The starting design is a 119-residue nanobody directed at a HicB-like antitoxin domain-containing protein from Secundilactobacillus.

Target sequence: MAQRLVYPAIFDPTVMINRVQITVPDVPGVKVMGTTNEQAAQKAAEAVGKELVKSNDELPVPSTPGELKTKPGQTVSFIVLDLDEYRK

Starting nanobody: QVQLVESGGGLVQAGGSLRLSCTASGRTSSIDDMAWFRQAPGKEREFLATVDFDLDSTYYMDSVKGRFTISRDKGKNTVYLQMDSLKPEDTAVYYCTAFQDEPDPIEYWGQGTQVTVSS

Modelled complex:
Amino acid sequence: MAQRLVYPAIFDPTVMINRVQITVPDVPGVKVMGTTNEQAAQKAAEAVGKELVKSNDELPVPSTPGELKTKPGQTVSFIVLDLDEYRK
Amino acid sequence: QVQLVESGGGLVQAGGSLRLSCTASGRTSSIDDMAWFRQAPGKEREFLATVDFDLDSTYYMDSVKGRFTISRDKGKNTVYLQMDSLKPEDTAVYYCTAFQDEPDPIEYWGQGTQVTVSS
Repeated sequence: MAQRLVYPAIFDPTVMINRVQITVPDVPGVKVMGTTNEQAAQKAAEAVGKELVKSNDELPVPSTPGELKTKPGQTVSFIVLDLDEYRK
Repeated sequence: QVQLVESGGGLVQAGGSLRLSCTASGRTSSIDDMAWFRQAPGKEREFLATVDFDLDSTYYMDSVKGRFTISRDKGKNTVYLQMDSLKPEDTAVYYCTAFQDEPDPIEYWGQGTQVTVSS
């Protein structure tokens, strides 16, 4: 059965022209840079999945979007992944 | 600190194929992804496809999905763009890029290679 996870993430288009940085505060160590919002979100999902399967610890509890602190120009959206895709 | 050399461009008939290559040299150990862009005369530069070196994953824009394939030679700092089912609308200068996030975000660009698709 698929293990669907949803984490809020900060999308930041202000770090570099023509790039979008995504950080996932509930999953420390995940920072990716992509060329479009969709491509960056795919990278973020992959990075989250690879990070979370490294240990047997309990999965981080997702924050609500309102708990995330953002700066001007940043937005919050969701990273959705199937954790079973990263397990072997 | 990184130099990119594209090759493989040329003239091809519609429906044909070309394979572009891009080799990175210099301080290449910090490269996080490589990508292909193109620019047709009078148009804005267009992102086409990318491969992430850490995640080993690829992404394609809808305009080329199913016709173009990005790949890399993991033993070399080389990426390829296999272009199939070429159309006259694919006529452009094709650019390779390499992106480094650390220590500072830098995007390197090649000089470009011309692809011309005749009808």

Residues are numbered sequentially along each chain, not by an antibody scheme. The nanobody's CDR2 lies along a target helix spanning E38 to K50, while framework residue F47 rests on target T35 and T36. CDR3 covers target M16, R19, K31 and M33, and D33 in CDR1 pairs with target R19 and K43.

All structures and binding effects here are computed estimates that experiments would have to confirm. Each mutant is made from, and compared with, the working design, meaning the best so far. Replacements are always in the nanobody.

## Mutant 1: E107G

What happens when this CDR3 glutamate becomes glycine?

Result: Predicted affinity falls. E107 forms a salt bridge with target R19, which glycine cannot do, and the mutant has no reliable modelled pose. The charge pair may help anchor the loop.

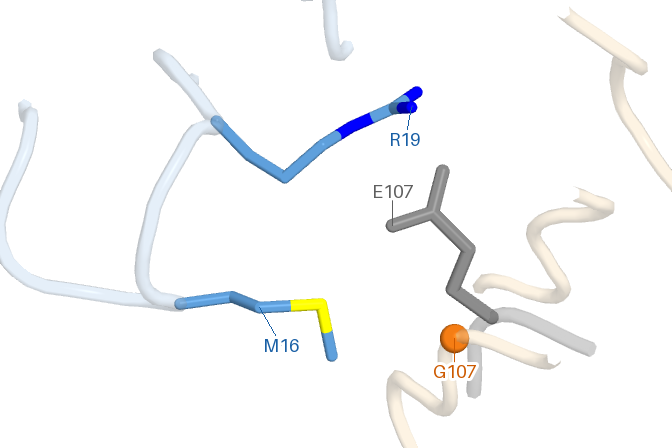
E107G near target M16 and R19, with the old side chain gray, the new one orange and target residues blue. Only one of the repeated predictions is pictured each time, with dashes for its possible hydrogen bonds; the text goes by what most predictions agree on, which may be fewer bonds.

## Mutant 2: E102L

How does leucine compare with another CDR3 glutamate, E102?

Result: Predicted affinity is essentially unchanged. A salt bridge with target K31 gives way to a glancing contact, so this charge pair seems dispensable.

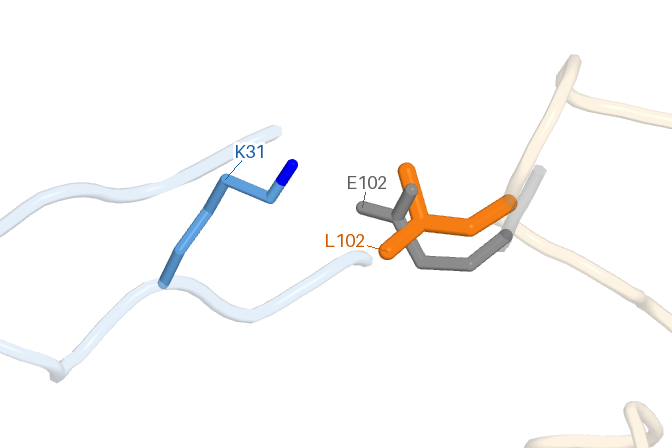
E102L beside target K31.

## Mutant 3: P105L

What does exchanging the CDR3 proline at 105 for leucine do?

Result: Predicted affinity holds steady. Proline grazes target M16; leucine also reaches V15 and M33, but only lightly. Nanobody E102 loses its bridge to target K31, again at no evident cost.

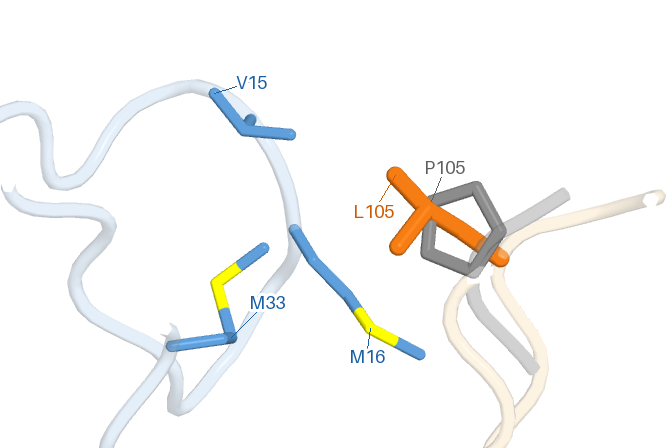
P105L with target V15, M16 and M33.

## Mutant 4: Y59K

What follows from putting lysine in place of this CDR2 tyrosine?

Result: Predicted affinity falls sharply. Y59 hydrogen-bonds to target E38 and packs against E38 and Q39. Lysine could in principle pair with E38, yet no convincing pose emerges, suggesting that charge cannot substitute for the ring and its hydroxyl.

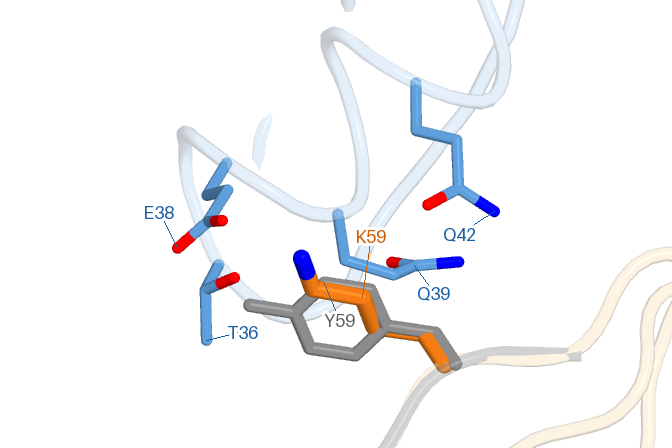
Y59K laid onto the earlier design's pose, with target T36, E38, Q39 and Q42.

## Mutant 5: Y59H

How does histidine fare at the same position?

Result: There is a large decrease in predicted affinity, and the pose is again uncertain. Histidine is aromatic but shorter than tyrosine, and probably cannot supply both the packing and the hydrogen bond to target E38.

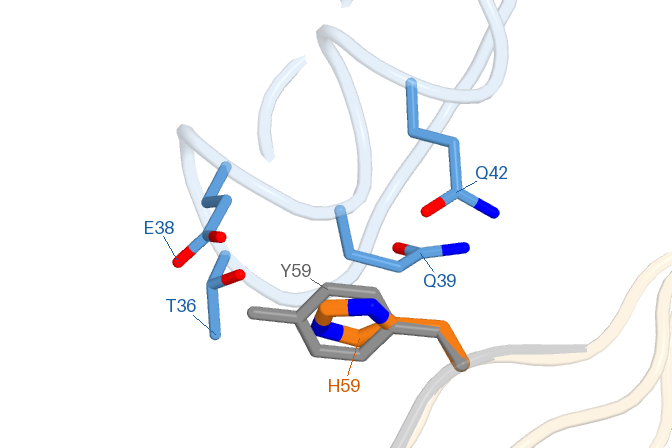
Y59H laid onto the earlier design's pose, with target T36, E38, Q39 and Q42.

## Mutant 6: Q100Y

What is the effect of tyrosine at CDR3 position 100?

Result: Predicted affinity rises, and Q100Y enters the working design. Neither residue touches the target consistently. Elsewhere, nanobody D32 gains a salt bridge with target K43, while D101 and E102 lose theirs with target K31. The benefit may come from altered loop positioning, but the contacts do not settle it.

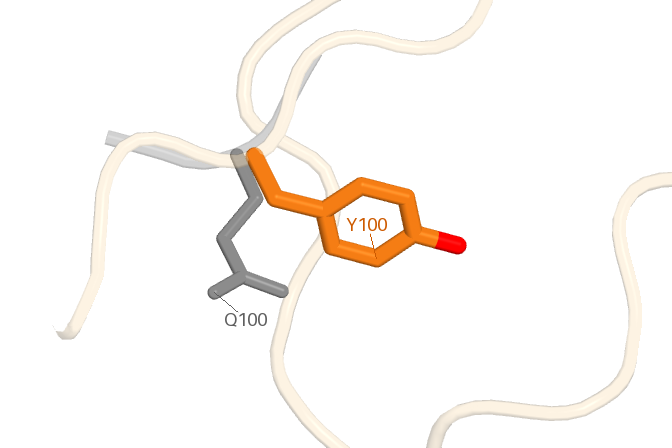
Q100Y, with no target residue close enough to be drawn.

## Mutant 7: S57K+D101M

What do lysine in CDR2 and methionine in CDR3 do together?

Result: Predicted affinity stays about level. K57 trades serine's hydrogen bond to target E46 for packing and a salt bridge. M101 packs against target K31 and M33, which aspartate only brushed. However, nanobody L55 stops packing on target K43, and backbone hydrogen bonds from L55 to target K50 and from T58 to target Q42 disappear. Gains and losses may cancel.

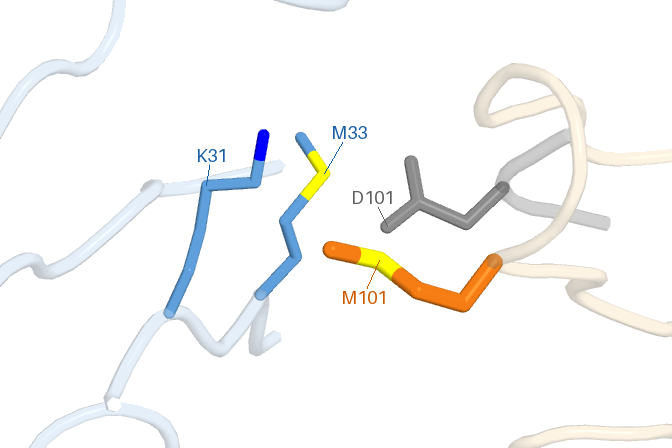
D101M with target K31 and M33.

## Mutant 8: S57K

What does the lysine do alone?

Result: Predicted affinity decreases. K57 now hardly reaches target E46, the same backbone bonds break, and nanobody Y59 loses its hydrogen bond to target E38. A long side chain seems to unsettle CDR2, which suggests that D101M was compensating in the previous mutant.

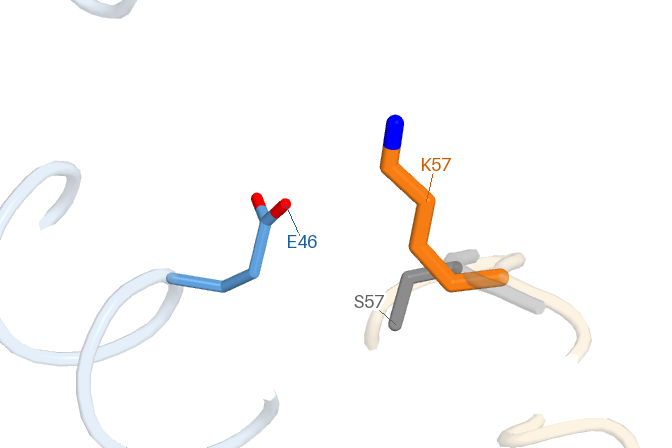
S57K beside target E46.

## Mutant 9: D32L

How does the design respond to leucine at CDR1 position 32?

Result: Predicted affinity falls. The salt bridge from D32 to target K43 is gone, and leucine finds no stable contact in return. An acid appears to suit this spot near the lysine.

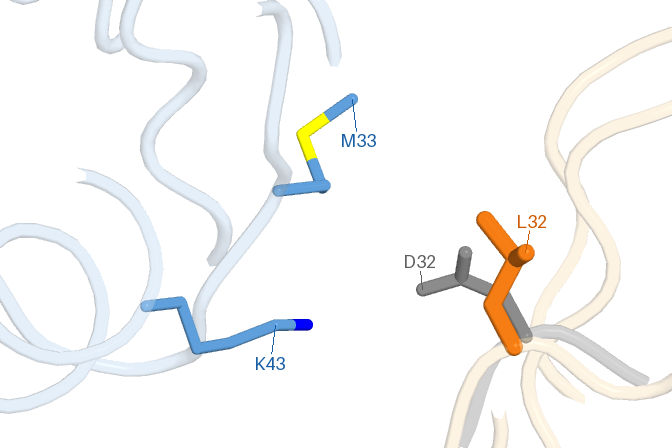
D32L with target M33 and K43.

## Mutant 10: L55W

What changes with tryptophan at CDR2 position 55?

Result: Predicted affinity hardly moves. Leucine packs against target K43, E46 and A47, with a backbone hydrogen bond to K50; tryptophan packs against target E46 and Y86. Nanobody D52 also leaves its partner, target K43, and sits near the like-charged E46, possibly offsetting the new packing.

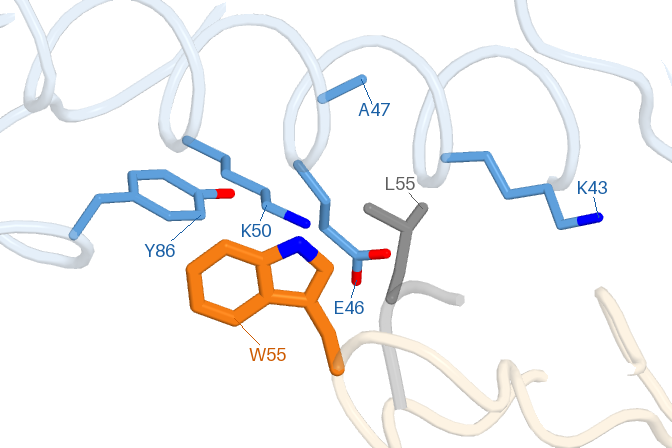
L55W with target K43, E46, A47, K50 and Y86.

## Mutant 11: Y59H+I106K

What happens when histidine 59 is combined with lysine at CDR3 position 106?

Result: Predicted affinity falls steeply, with no dependable pose. I106 only skims target M16, whereas Y59 grips target E38 and Q39. Y59H alone was already very damaging, so the effect of I106K cannot be separated.

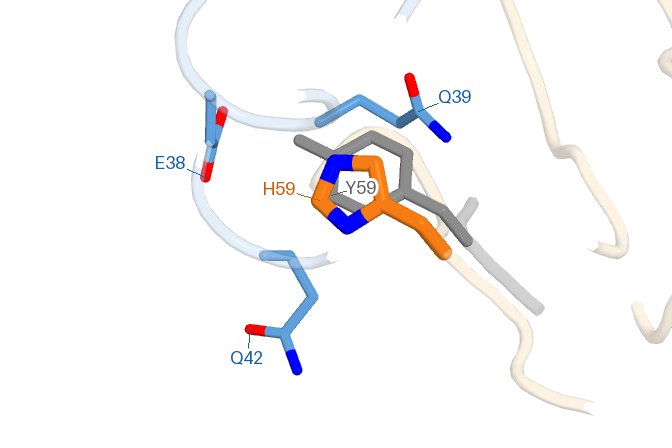
Y59H with target E38, Q39 and Q42.

## Mutant 12: F99E

How does glutamate compare with phenylalanine at CDR3 position 99?

Result: Predicted affinity decreases greatly. F99 packs against target M16, R19 and M33, and the mutant cannot be placed with confidence. Despite the arginine, this methionine-rich patch seems to need a hydrophobic surface more than a charge.

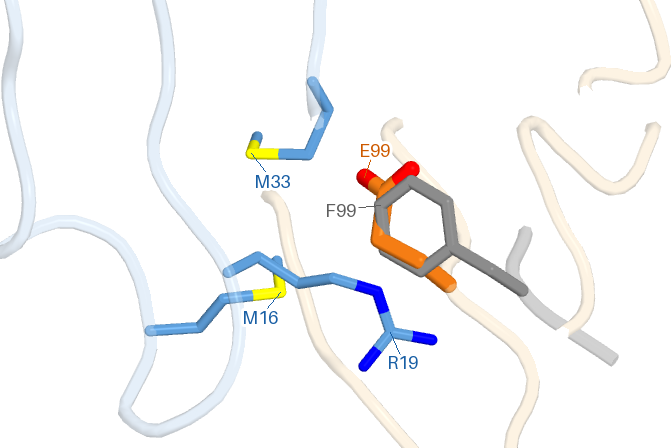
F99E with target M16, R19 and M33.

## Mutant 13: L55P

What does proline do at position 55?

Result: Predicted affinity is about the same. Proline keeps only leucine's packing on target E46, and nanobody Y59 loses its hydrogen bond to target E38. Nanobody D52 approaches target E46 but gains a hydrogen bond to Q39, while D33 packs against target K43. These adjustments may balance out.

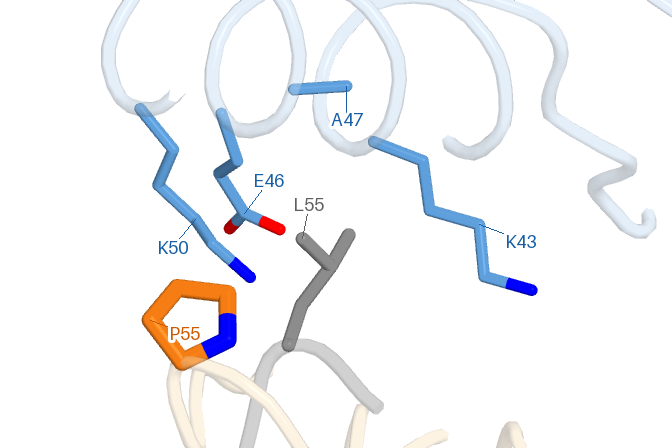
L55P with target K43, E46, A47 and K50.

## Mutant 14: E107W

What is the outcome with tryptophan at position 107?

Result: Predicted affinity falls a long way, and the pose becomes unreliable. Tryptophan, like glycine, removes the salt bridge with target R19. Since both small and large replacements lose, the negative charge is probably what matters.

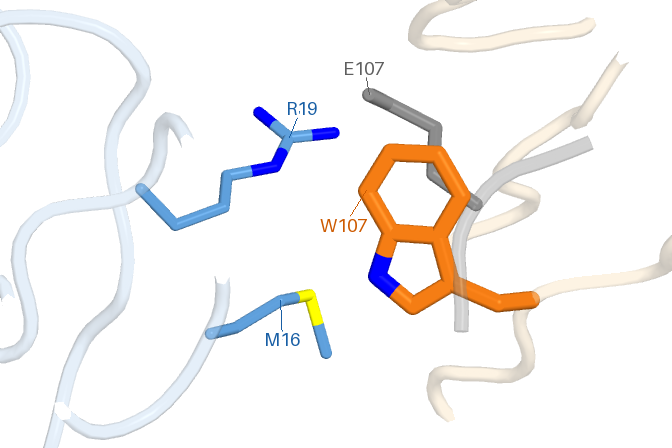
E107W near target M16 and R19.

## Mutant 15: D33E+L55M

What comes of pairing glutamate in CDR1 with methionine in CDR2?

Result: Predicted affinity increases, and both replacements join the working design. E33 keeps the salt bridges with target R19 and K43, adding a hydrogen bond to Q39 and packing on K43. M55 gives up leucine's other contacts to pack against target E46 and Y86.

Nanobody D54 gains a salt bridge with target K50, and framework F37 meets target T35, although nanobody D52 shifts from target K43 toward the like-charged E46. This mutant alone cannot assign the credit.

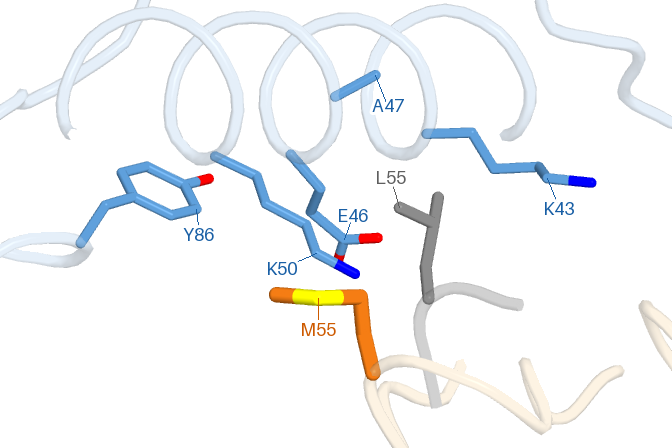
L55M with target K43, E46, A47, K50 and Y86.

## Mutant 16: M55L+E102L

What if position 55 returns to leucine while 102 also becomes leucine?

Result: Predicted affinity decreases. L55 recovers its old contacts and nanobody D52 rejoins target K43. Lost are the packing on target Y86, the bridge from D54 to target K50 and the hydrogen bond from Y59 to target E38. Position 102 has no stable contact either way, making M55L the likelier cause.

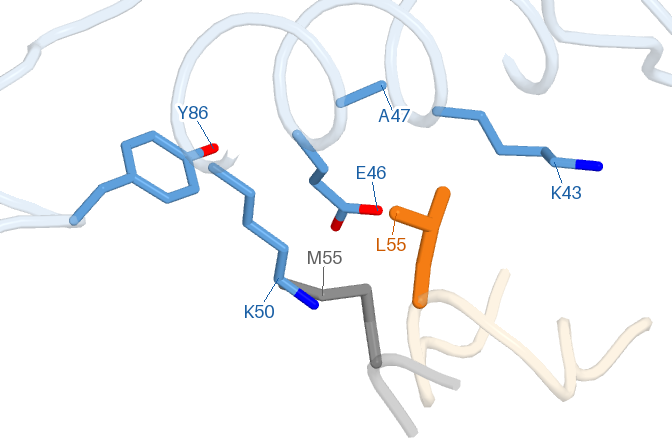
M55L with target K43, E46, A47, K50 and Y86.

## Mutant 17: E33D+E102L

What if E102L instead accompanies a return to aspartate at 33?

Result: Predicted affinity shows no clear change. D33 still bridges target R19 and K43, though glutamate's extra contacts vanish, as does the packing of nanobody P105 on target M16. L102 stays off the target.

Because this mutant and the previous one share E102L, their difference points to M55 as the main source of the earlier gain. Tryptophan also reached target Y86 without benefit, so the accompanying bridge from nanobody D54 to target K50 may matter.

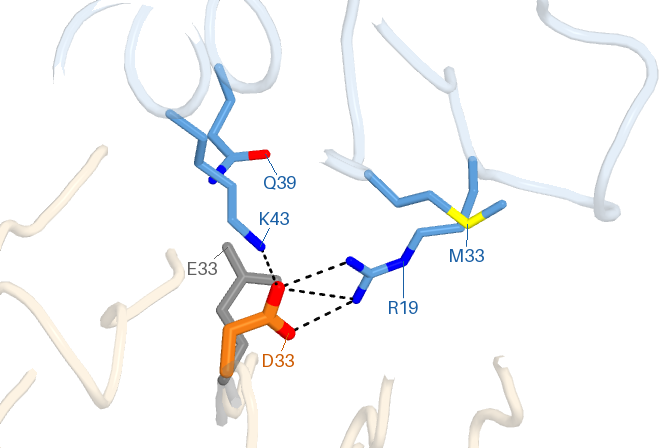
E33D with target R19, M33, Q39 and K43.

## Mutant 18: D101Q

How does glutamine perform at CDR3 position 101?

Result: Predicted affinity rises, and the working design takes on D101Q. Aspartate merely grazes target K31, whereas glutamine hydrogen-bonds to its backbone and packs against target M33. A longer, neutral side chain seems to suit this strand, consistent with the hint from methionine.

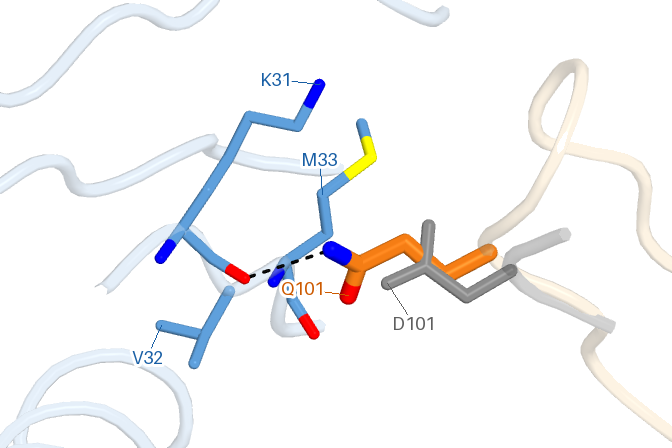
D101Q with target K31, V32 and M33.

## Mutant 19: S57K

What does lysine 57 do in the current working design?

Result: Predicted affinity falls markedly. K57 replaces serine's hydrogen bond with packing and a salt bridge to target E46. Yet nanobody M55 leaves target Y86, Q101 leaves target M33, and T58 loses its backbone bond to target Q42. That bond breaks in every S57K mutant, suggesting that lysine displaces CDR2.

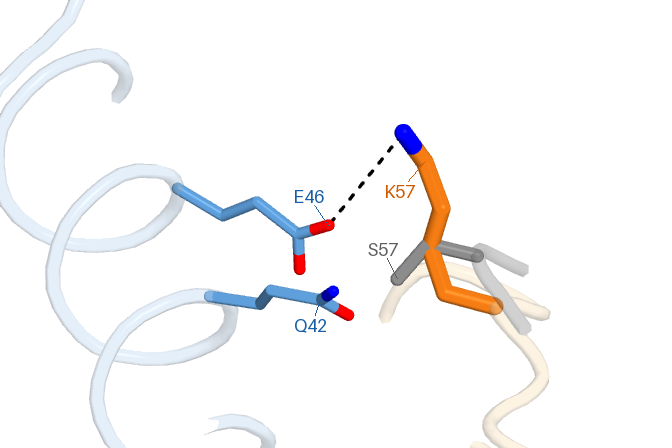
S57K with target Q42 and E46.

## The final design

The best design overall carries D33E+L55M+Q100Y+D101Q. Its predicted affinity is far above that of the start, and its interface is modelled with confidence.

Final sequence: QVQLVESGGGLVQAGGSLRLSCTASGRTSSIDEMAWFRQAPGKEREFLATVDFDMDSTYYMDSVKGRFTISRDKGKNTVYLQMDSLKPEDTAVYYCTAFYQEPDPIEYWGQGTQVTVSS

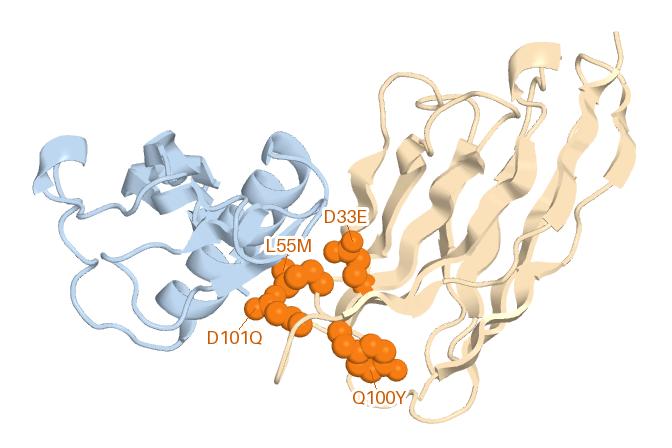
The whole final complex, with the target pale blue, the nanobody pale orange and side chains that differ from the start as orange spheres.

## What this target wants

The predictions favor an interface carried by nanobody Y59 against target E38 and Q39, hydrophobic F99 on target M16, R19 and M33, and acidic E107 paired with target R19. Either acid at position 33 can bridge target R19 and K43. Aspartate is preferred over leucine at 32, although its salt bridge is not among the final contacts.

Along the target helix, the predictions favor small, polar serine at nanobody position 57 and methionine at 55, with D54 meeting target K50. In CDR3 they favor glutamine at 101 against target K31 and M33, and tyrosine at 100, apparently for indirect reasons. Positions 102 and 105 tolerate leucine.

Avoid replacing Y59, putting an acid at 99 or removing the one at 107. Avoid lysine at 57 too: even where it gains a salt bridge, the models show neighboring contacts lost.